# Tuning a nanobody against Rpo11

The surface this nanobody covers is made of a helix, a short loop and the edge of a beta strand. It belongs to Rpo11, a subunit of DNA-directed RNA polymerase from Thermoproteaceae. Structures and binding changes alike are computed, not measured, and reflect how a model judges each variant's interface.

Target sequence: MPRIKVKSIKLSGDYMEVTVEGEDYTVMSPLLTYILQDPEVEFATFDMDHPLLRNITLKLRTKGKDPLKVLEDAVNRILNDIGELEGKLMPQLGVGNVEAEKGQ

Starting nanobody: QLQLVESGGGLVQPGGSLRLSCEASGSISAIEAMAWYRQAPGKQRELVAWILTSGGITYADSVKGRFTISRDNAKNTVYLQMNSLRPEDTAIYYCAAILIINFRATKHWGKGTPVTVSS

Predicted structure:
């Protein structure tokens, strides 16, 4: 599992930049879509500062909601969705039958 | 330019059903998700249902089991089937499209369609 480490947070009113160190983009794309679910989000973007440094900066602007709260809520939704998936799959994998889940 | 046109709102009694539609036209190639939001009088706008172009679906807890989002890819249209409607579902319902261009995600809103659930 990739490990992401927060290196810095810059917060200015309705705007925030979070710089993280990680070896893999894959978690940032899902995070971006979860952030956009919040209606208070105007935009969110991520940049890679330099390919060899592996720093990713998330930039987030809201219409008035605390951007840190927005990010926290998005992360919590990801964790909840992962937990729901695990709860639905684990009993079925243990009995040798695999059935379609909701949304398949 | 991207255009979103909602339809299907109206007045309905508690327990009734409505089907909302949102057609996307124009510059649609960058759309990664479409969604329904709602805003009740005096309240903040909230997510109702969200569908990714890849097919993933999310519902607000308050509507799970009663509302169904679906997509017709050929028409670039998303639908919201609303069953077992309650007075607290009264709101203006907004379609939104989420575009991602050069790692920047933005939302584009429709004009909204009002839904009133009342006796």
């Amino acid at each position: 599992m990739p490990r992401i480490k927060v290196k810095s947070i810059k917060l200015s009113g309705d705007y925030m930049e979070v710089t993280v160190e990680g070896e893999d983009y894959t978690v940032m794309s899902p995070l971006l879509t979860y952030i956009l679910q919040d209606p208070e989000v105007e935009f969110a973007t991520f940049d890679m500062d330099h390919p060899l440094l592996r720093n990713i900066t998330l930039k987030l602007r809201t219409k008035g909601k605390d951007p840190l709260k927005v990010l926290e809520d998005a992360v919590n939704r990801i964790l909840n969705d992962i937990g729901e998936l695990e709860g639905k799959l684990m009993p079925q994998l243990g009995v040798g039958n695999v059935e379609a889940e909701k949304g398949q | 330019q991207l255009q979103l046109v909602e339809s299907g709102g109206g007045l309905v009694q508690p327990g009734g059903s409505l089907r909302l539609s949102c057609e996307a036209s124009g510059s649609i190639s960058a759309i990664e998700a479409m969604a329904w939001y709602r805003q009740a009088p005096g309240k903040q706008r909230e997510l109702v249902a969200w569908i990714l172009t890849s097919g993933g679906i999310t519902y607000a807890d308050s509507v799970k089991g009663r509302f169904t989002i679906s997509r017709d890819n050929a028409k670039n249209t998303v639908y919201l089937q609303m069953n077992s409607l309650r007075p607290e579902d009264t709101a203006i319902y907004y379609c939104a499209a989420i575009l991602i261009i050069n790692f920047r995600a933005t939302k584009h809103w429709g004009k909204g369609t009002p839904v009133t659930v009342s006796s």

Numbering is sequential along each chain, with no antibody scheme. The target's helix presents Leu32, Thr33, Leu36 and Gln37, its loop spans Asp38 to Val41, and its strand contributes Glu42 to Phe46. Each variant is built from and compared with the reference, the best design so far.

1. What does I100L/F103A do in the binder's CDR3? Predicted affinity decreases. Ala103 keeps the backbone hydrogen bonds to target Thr45 and Phe46 but loses the ring that rests against Phe46. Leu100 only grazes target Leu32, while Ile100 has no steady contact. The missing ring is the likelier cause, though neither mutation is tested alone.

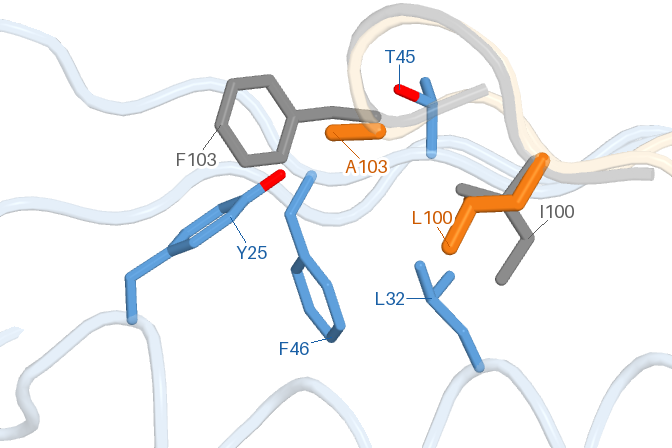
I100L/F103A beside target Tyr25, Leu32, Thr45 and Phe46, with old side chains gray, new ones orange and target residues blue. Throughout, dashed lines are the polar contacts of just the one model drawn; the text follows the consensus of the predictions, so the two can differ.

2. How does A105S/T106V, further along CDR3, fare? It is computed to be strongly unfavorable, with no reliable placement on the target. In the reference, Ala105 nestles against target Leu32 and Leu36 and pairs its backbone with Ala44, while Thr106 just brushes Leu36, Glu42 and Phe43. Either mutation could be responsible.

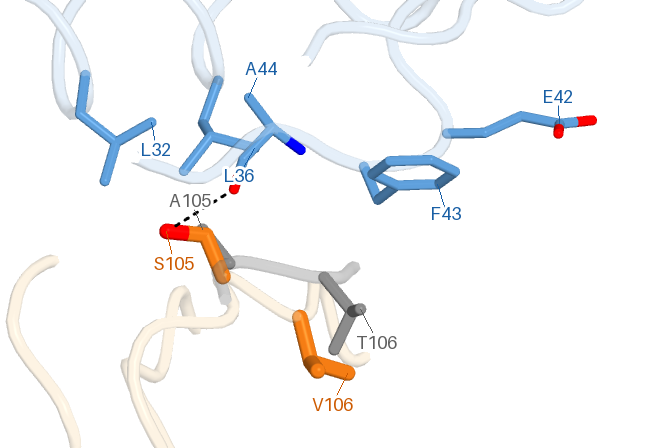
A105S/T106V with target Leu32, Leu36, Glu42, Phe43 and Ala44.

3. What about W50H/T58S in CDR2? Predicted affinity drops sharply, and the binder's position becomes uncertain. Trp50 normally lies across Thr33, Leu36 and Gln37 of the target helix, and Thr58 lightly touches Gln37. Both side chains shrink, so this variant cannot separate their effects.

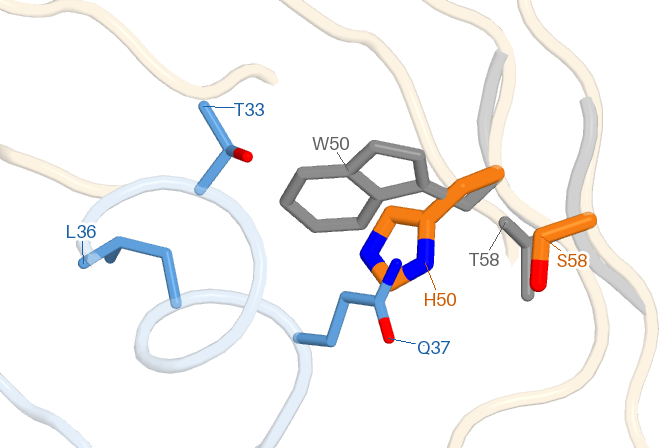
W50H/T58S laid onto the reference pose, near target Thr33, Leu36 and Gln37.

4. What happens with A105S alone? It is predicted to be highly deleterious, leaving no convincing bound arrangement. Serine adds only a hydroxyl, but the alanine methyl it replaces sits against target Leu32 and Leu36. That greasy spot probably offers neither spare room nor a good partner for a polar group.

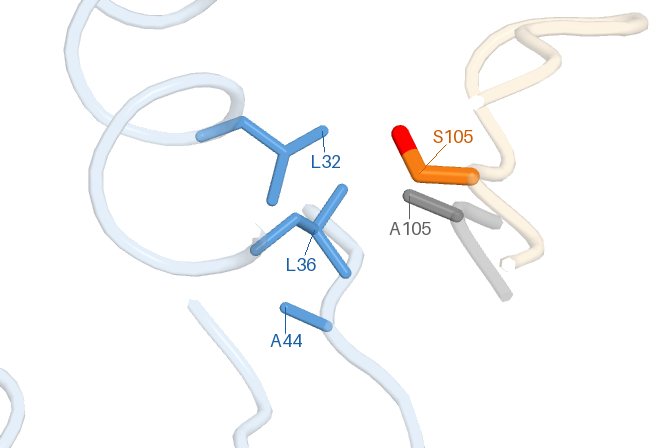
A105S beside target Leu32, Leu36 and Ala44.

5. How does W50S/T106L compare with the reference? Predicted affinity decreases steeply, and the complex cannot be modelled with confidence. Serine removes the broad ring covering the target helix, while leucine adds bulk at a CDR3 position with only glancing contacts. Losing the tryptophan seems the larger insult, but the two are not separated here.

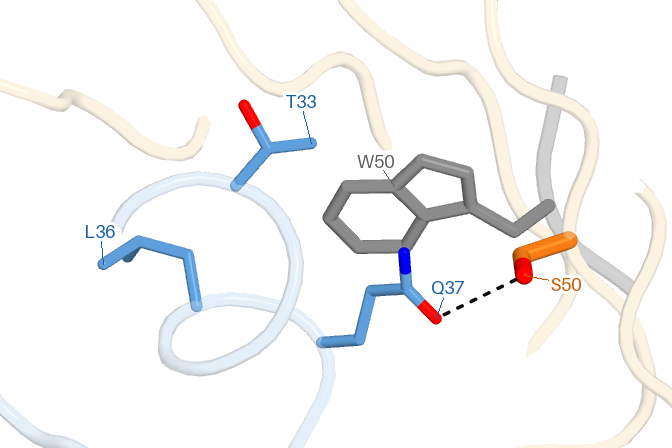
W50S with target Thr33, Leu36 and Gln37.

6. What does T58S do by itself? It is computed to be very unfavorable, with no dependable pose. The mutation removes one methyl from a residue that scarcely reaches target Gln37, so the contacts do not explain the result. Threonine might help hold CDR2 in shape.

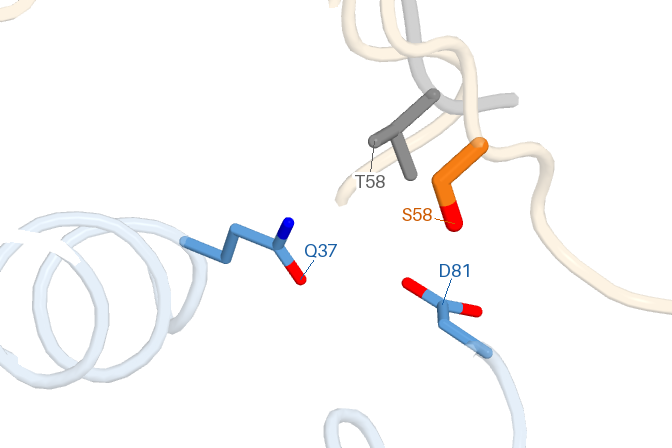
T58S with target Gln37 and Asp81.

7. And W50H by itself? Predicted affinity falls a long way, and no clear pose emerges. Histidine is aromatic, but smaller and more polar than tryptophan, and probably cannot span target Thr33, Leu36 and Gln37. Each half of variant 3 is thus enough for a large predicted loss.

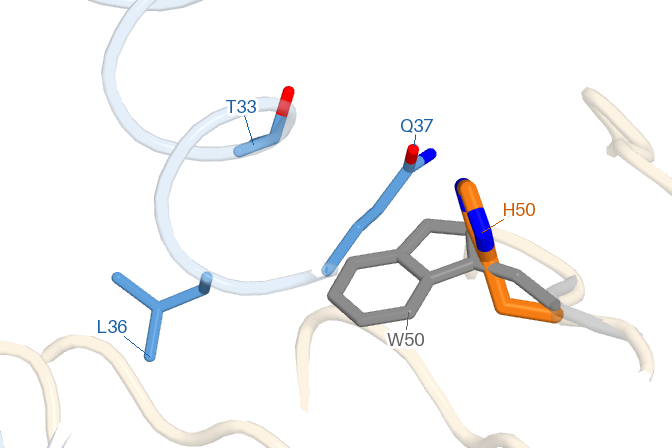
W50H superimposed on the reference pose, with target Thr33, Leu36 and Gln37.

8. What follows from I28T/K107M, in CDR1 and CDR3? The pair is predicted to be strongly deleterious, and its placement is unreliable. Binder Ile28 has no steady target contact, whereas Lys107 leans on target Leu36 and hydrogen bonds to the backbone of Leu36 and Asp38. Methionine cannot donate those bonds, a plausible cause, although I28T may contribute.

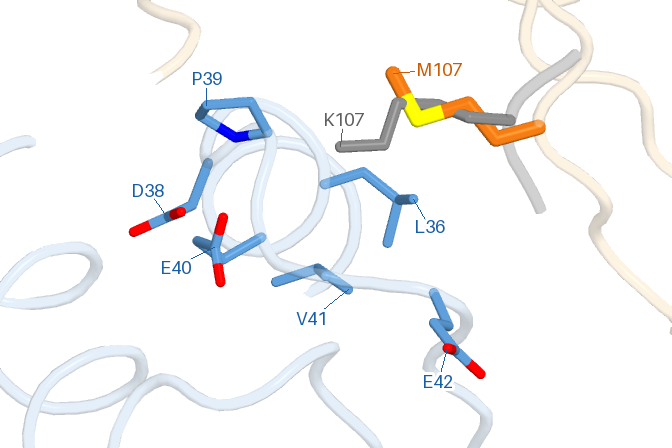
K107M laid onto the reference pose, near target Leu36 and Asp38 through Glu42.

9. What is the effect of R104S in CDR3? It is predicted to be neutral, and the starting design remains the reference. Arg104 lies against target Phe43 and Thr45. Serine gives up that packing but hydrogen bonds to Thr45, apparently an even trade.

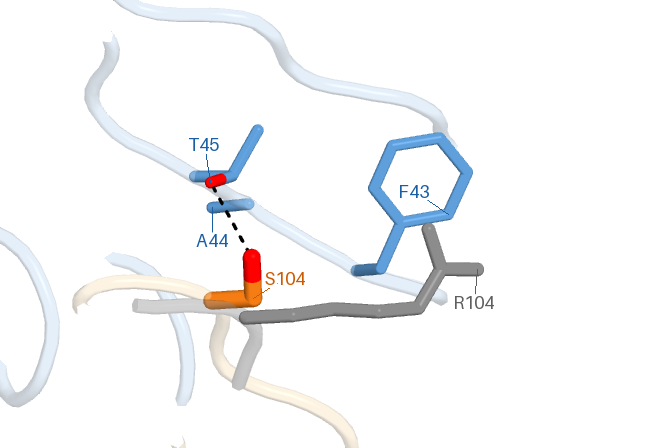
R104S beside target Phe43, Ala44 and Thr45.

10. How does K107R fare? Predicted affinity increases, and this variant becomes the reference. Lysine hydrogen bonds to the target backbone at Leu36 and Asp38. Arginine does so at Leu36, Pro39 and Val41, and rests against Pro39 as well as Leu36. Its broad guanidinium group seems well suited to reaching the carbonyls where the helix turns into the loop.

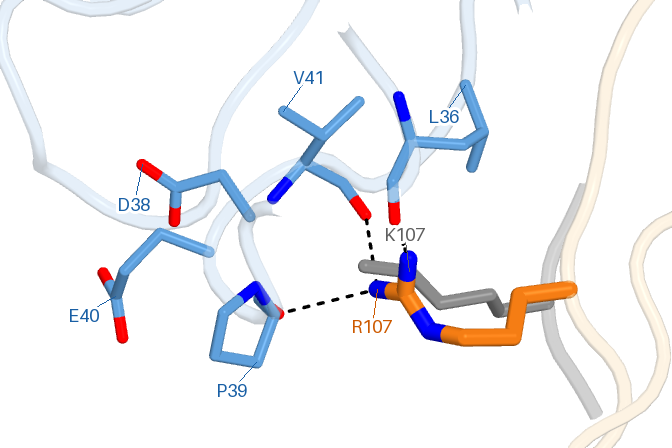
K107R with target Leu36, Asp38, Pro39 and Val41.

11. What does F103M/R107K do? It is computed to be unfavorable. Met103 keeps contact with target Phe46 and also reaches Tyr25 and Leu32, but lysine surrenders the bonds to Pro39 and Val41, and binder Arg104 loses its packing against target Phe43. Undoing K107R could explain the decline, so methionine's own effect is unclear.

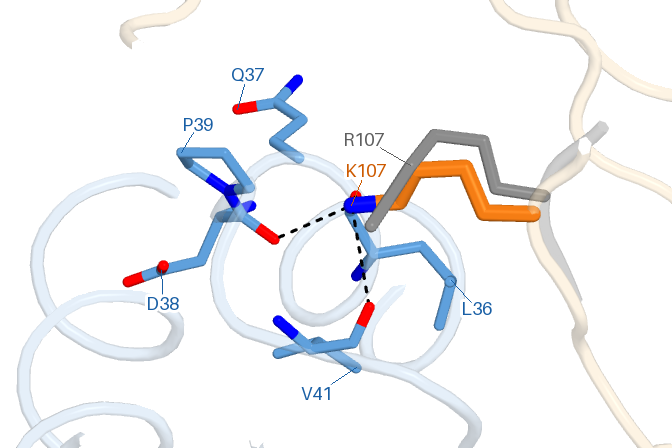
R107K with target Leu36, Asp38, Pro39 and Val41.

12. What happens with two tyrosines in CDR3, R104Y/T106Y? The pair is predicted to be beneficial and joins Arg107 in the new reference. Tyr104 lies against target Phe43 and Thr45, as arginine does, and Tyr106, like threonine, only skims Leu36, Glu42 and Phe43. A flat ring may fit Phe43 better, but the partners are unchanged and neither mutation can take sole credit.

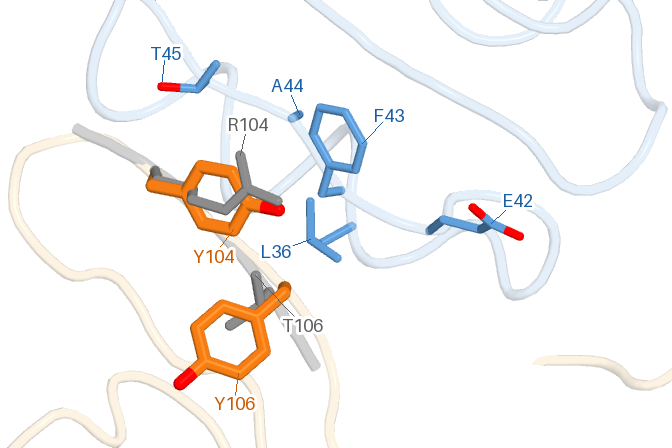
R104Y/T106Y beside target Leu36, Glu42, Phe43 and Thr45.

13. How does Y104E compare? Predicted affinity decreases sharply. Glutamate keeps contact with target Thr45 but loses Phe43. Since serine also lacks that contact and is neutral relative to arginine, charge may be part of the problem: the target carries the acidic Glu42 and Asp47 along this stretch.

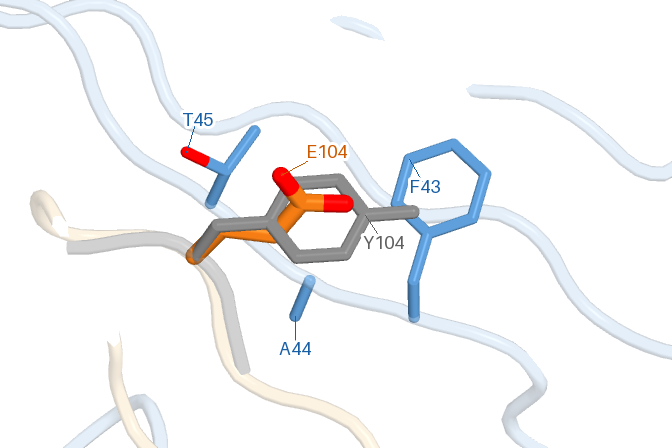
Y104E with target Phe43, Ala44 and Thr45.

14. What about W50M/F103I? It is computed to be highly unfavorable, with no trustworthy model of the complex. Both positions stay hydrophobic, but the binder loses one ring from the target helix and another from target Phe46. Shape may matter beyond greasiness, though the blame cannot be divided here.

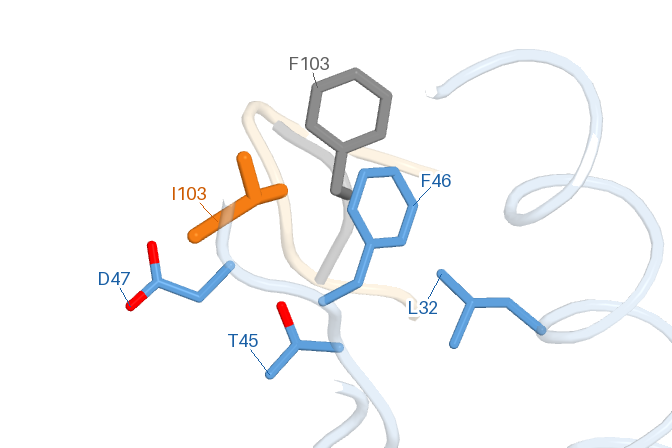
F103I with target Leu32, Thr45, Phe46 and Asp47.

15. What does F103Y change? Predicted affinity stays about the same, and the reference keeps phenylalanine. Tyrosine preserves the backbone hydrogen bonds to target Thr45 and Phe46, along with the packing against Phe46. The added hydroxyl appears to be tolerated without contributing much.

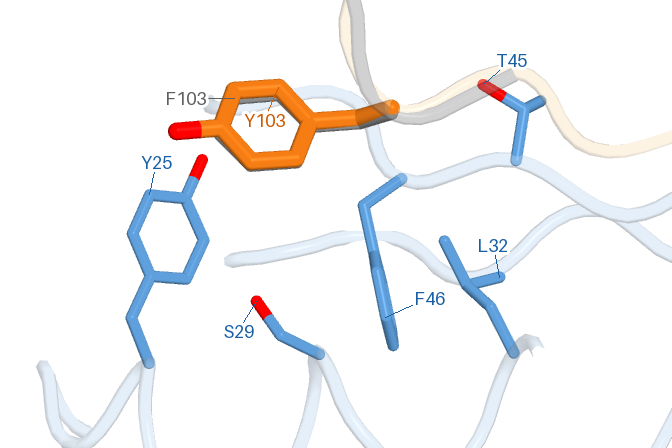
F103Y among target Tyr25, Ser29, Leu32, Thr45 and Phe46.

16. How does A105V fare? It is predicted to be severely deleterious, and the binder has no well-defined pose. Valine is chemically a good match for target Leu32 and Leu36, so size is the likely issue. Its extra methyls could push the binder's backbone away from its partner, target Ala44.

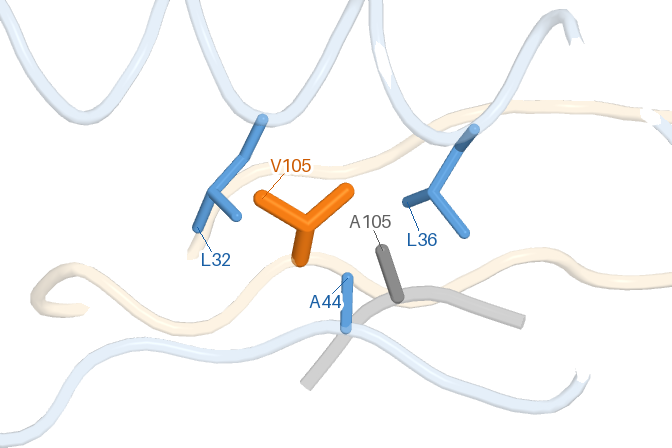
A105V beside target Leu32, Leu36 and Ala44.

17. What does A105K do? Predicted affinity plunges, again without a reliable pose. Lysine brings a long, charged side chain to the spot where alanine meets the target's leucines. Together with serine and valine, it suggests that little more than a methyl fits.

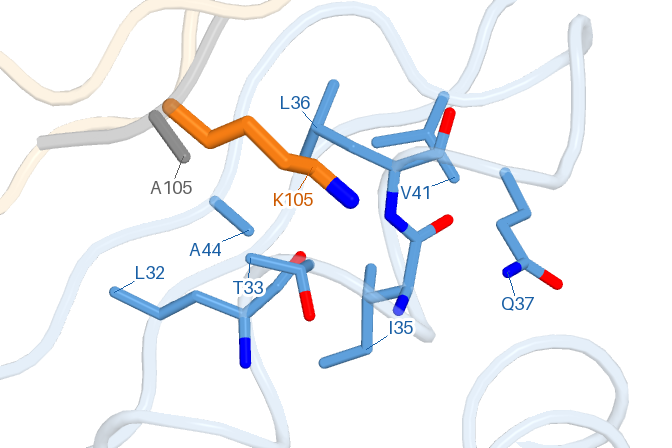
A105K laid onto the reference pose, among target Leu32, Ile35, Leu36, Val41 and Ala44.

18. What is the effect of F103I alone? It is computed to be strongly unfavorable, leaving the placement uncertain even with binder Trp50 intact. Isoleucine removes the ring that meets target Phe46, yet the variants carrying alanine or methionine here keep their pose. Its branch close to the backbone may therefore crowd the pairing with the target strand.

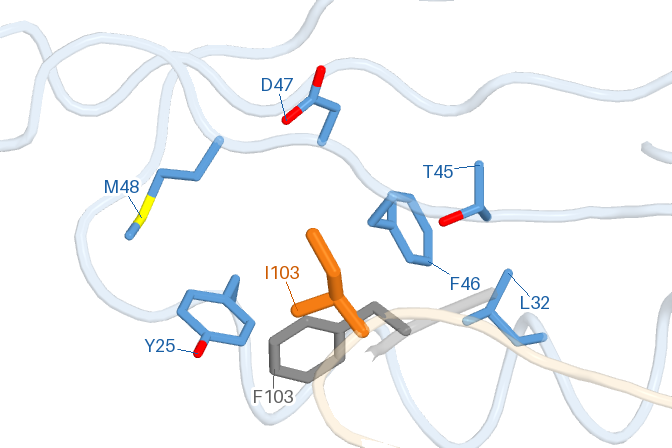
F103I with target Tyr25, Leu32 and Thr45 through Met48.

The best design is variant 12, which carries R104Y/T106Y/K107R. Its predicted binding is far better than that of the starting nanobody, and confidence in its modelled interface is moderate.

Final nanobody: QLQLVESGGGLVQPGGSLRLSCEASGSISAIEAMAWYRQAPGKQRELVAWILTSGGITYADSVKGRFTISRDNAKNTVYLQMNSLRPEDTAIYYCAAILIINFYAYRHWGKGTPVTVSS

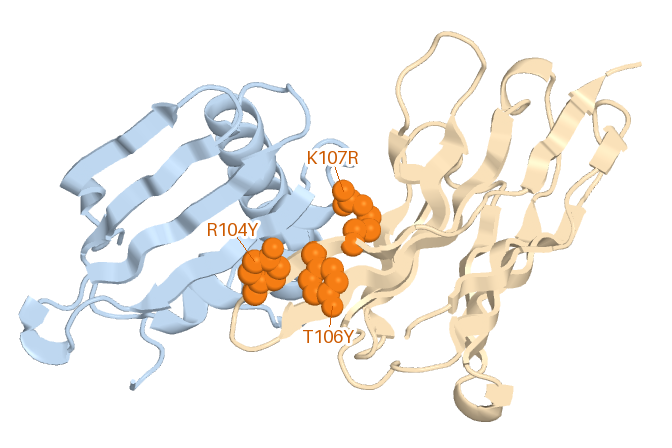
The whole final complex, with the target pale blue, the binder pale orange and the R104Y/T106Y/K107R side chains as orange spheres.

For this target, the predictions favor a CDR3 that runs along the strand edge, with binder positions 103 and 105 pairing their backbones with target Phe46 and Ala44. They favor phenylalanine or tyrosine at 103, alanine at 105 against the helix leucines, and arginine at 107 to hydrogen bond to the backbone of the helix end and loop. Tyrosines at 104 and 106 are favored as a pair.

Outside CDR3, the predictions favor keeping Trp50 across the target helix, and Thr58 despite its faint contact. Binder Tyr37, Leu47, Ile98 and Trp109 also meet the helix or loop, but no variant tests them. The changes to avoid are anything larger than alanine at 105, isoleucine at 103, glutamate at 104, serine at 58 and a smaller side chain at 50, and probably also the loss of hydrogen bond donors at 107.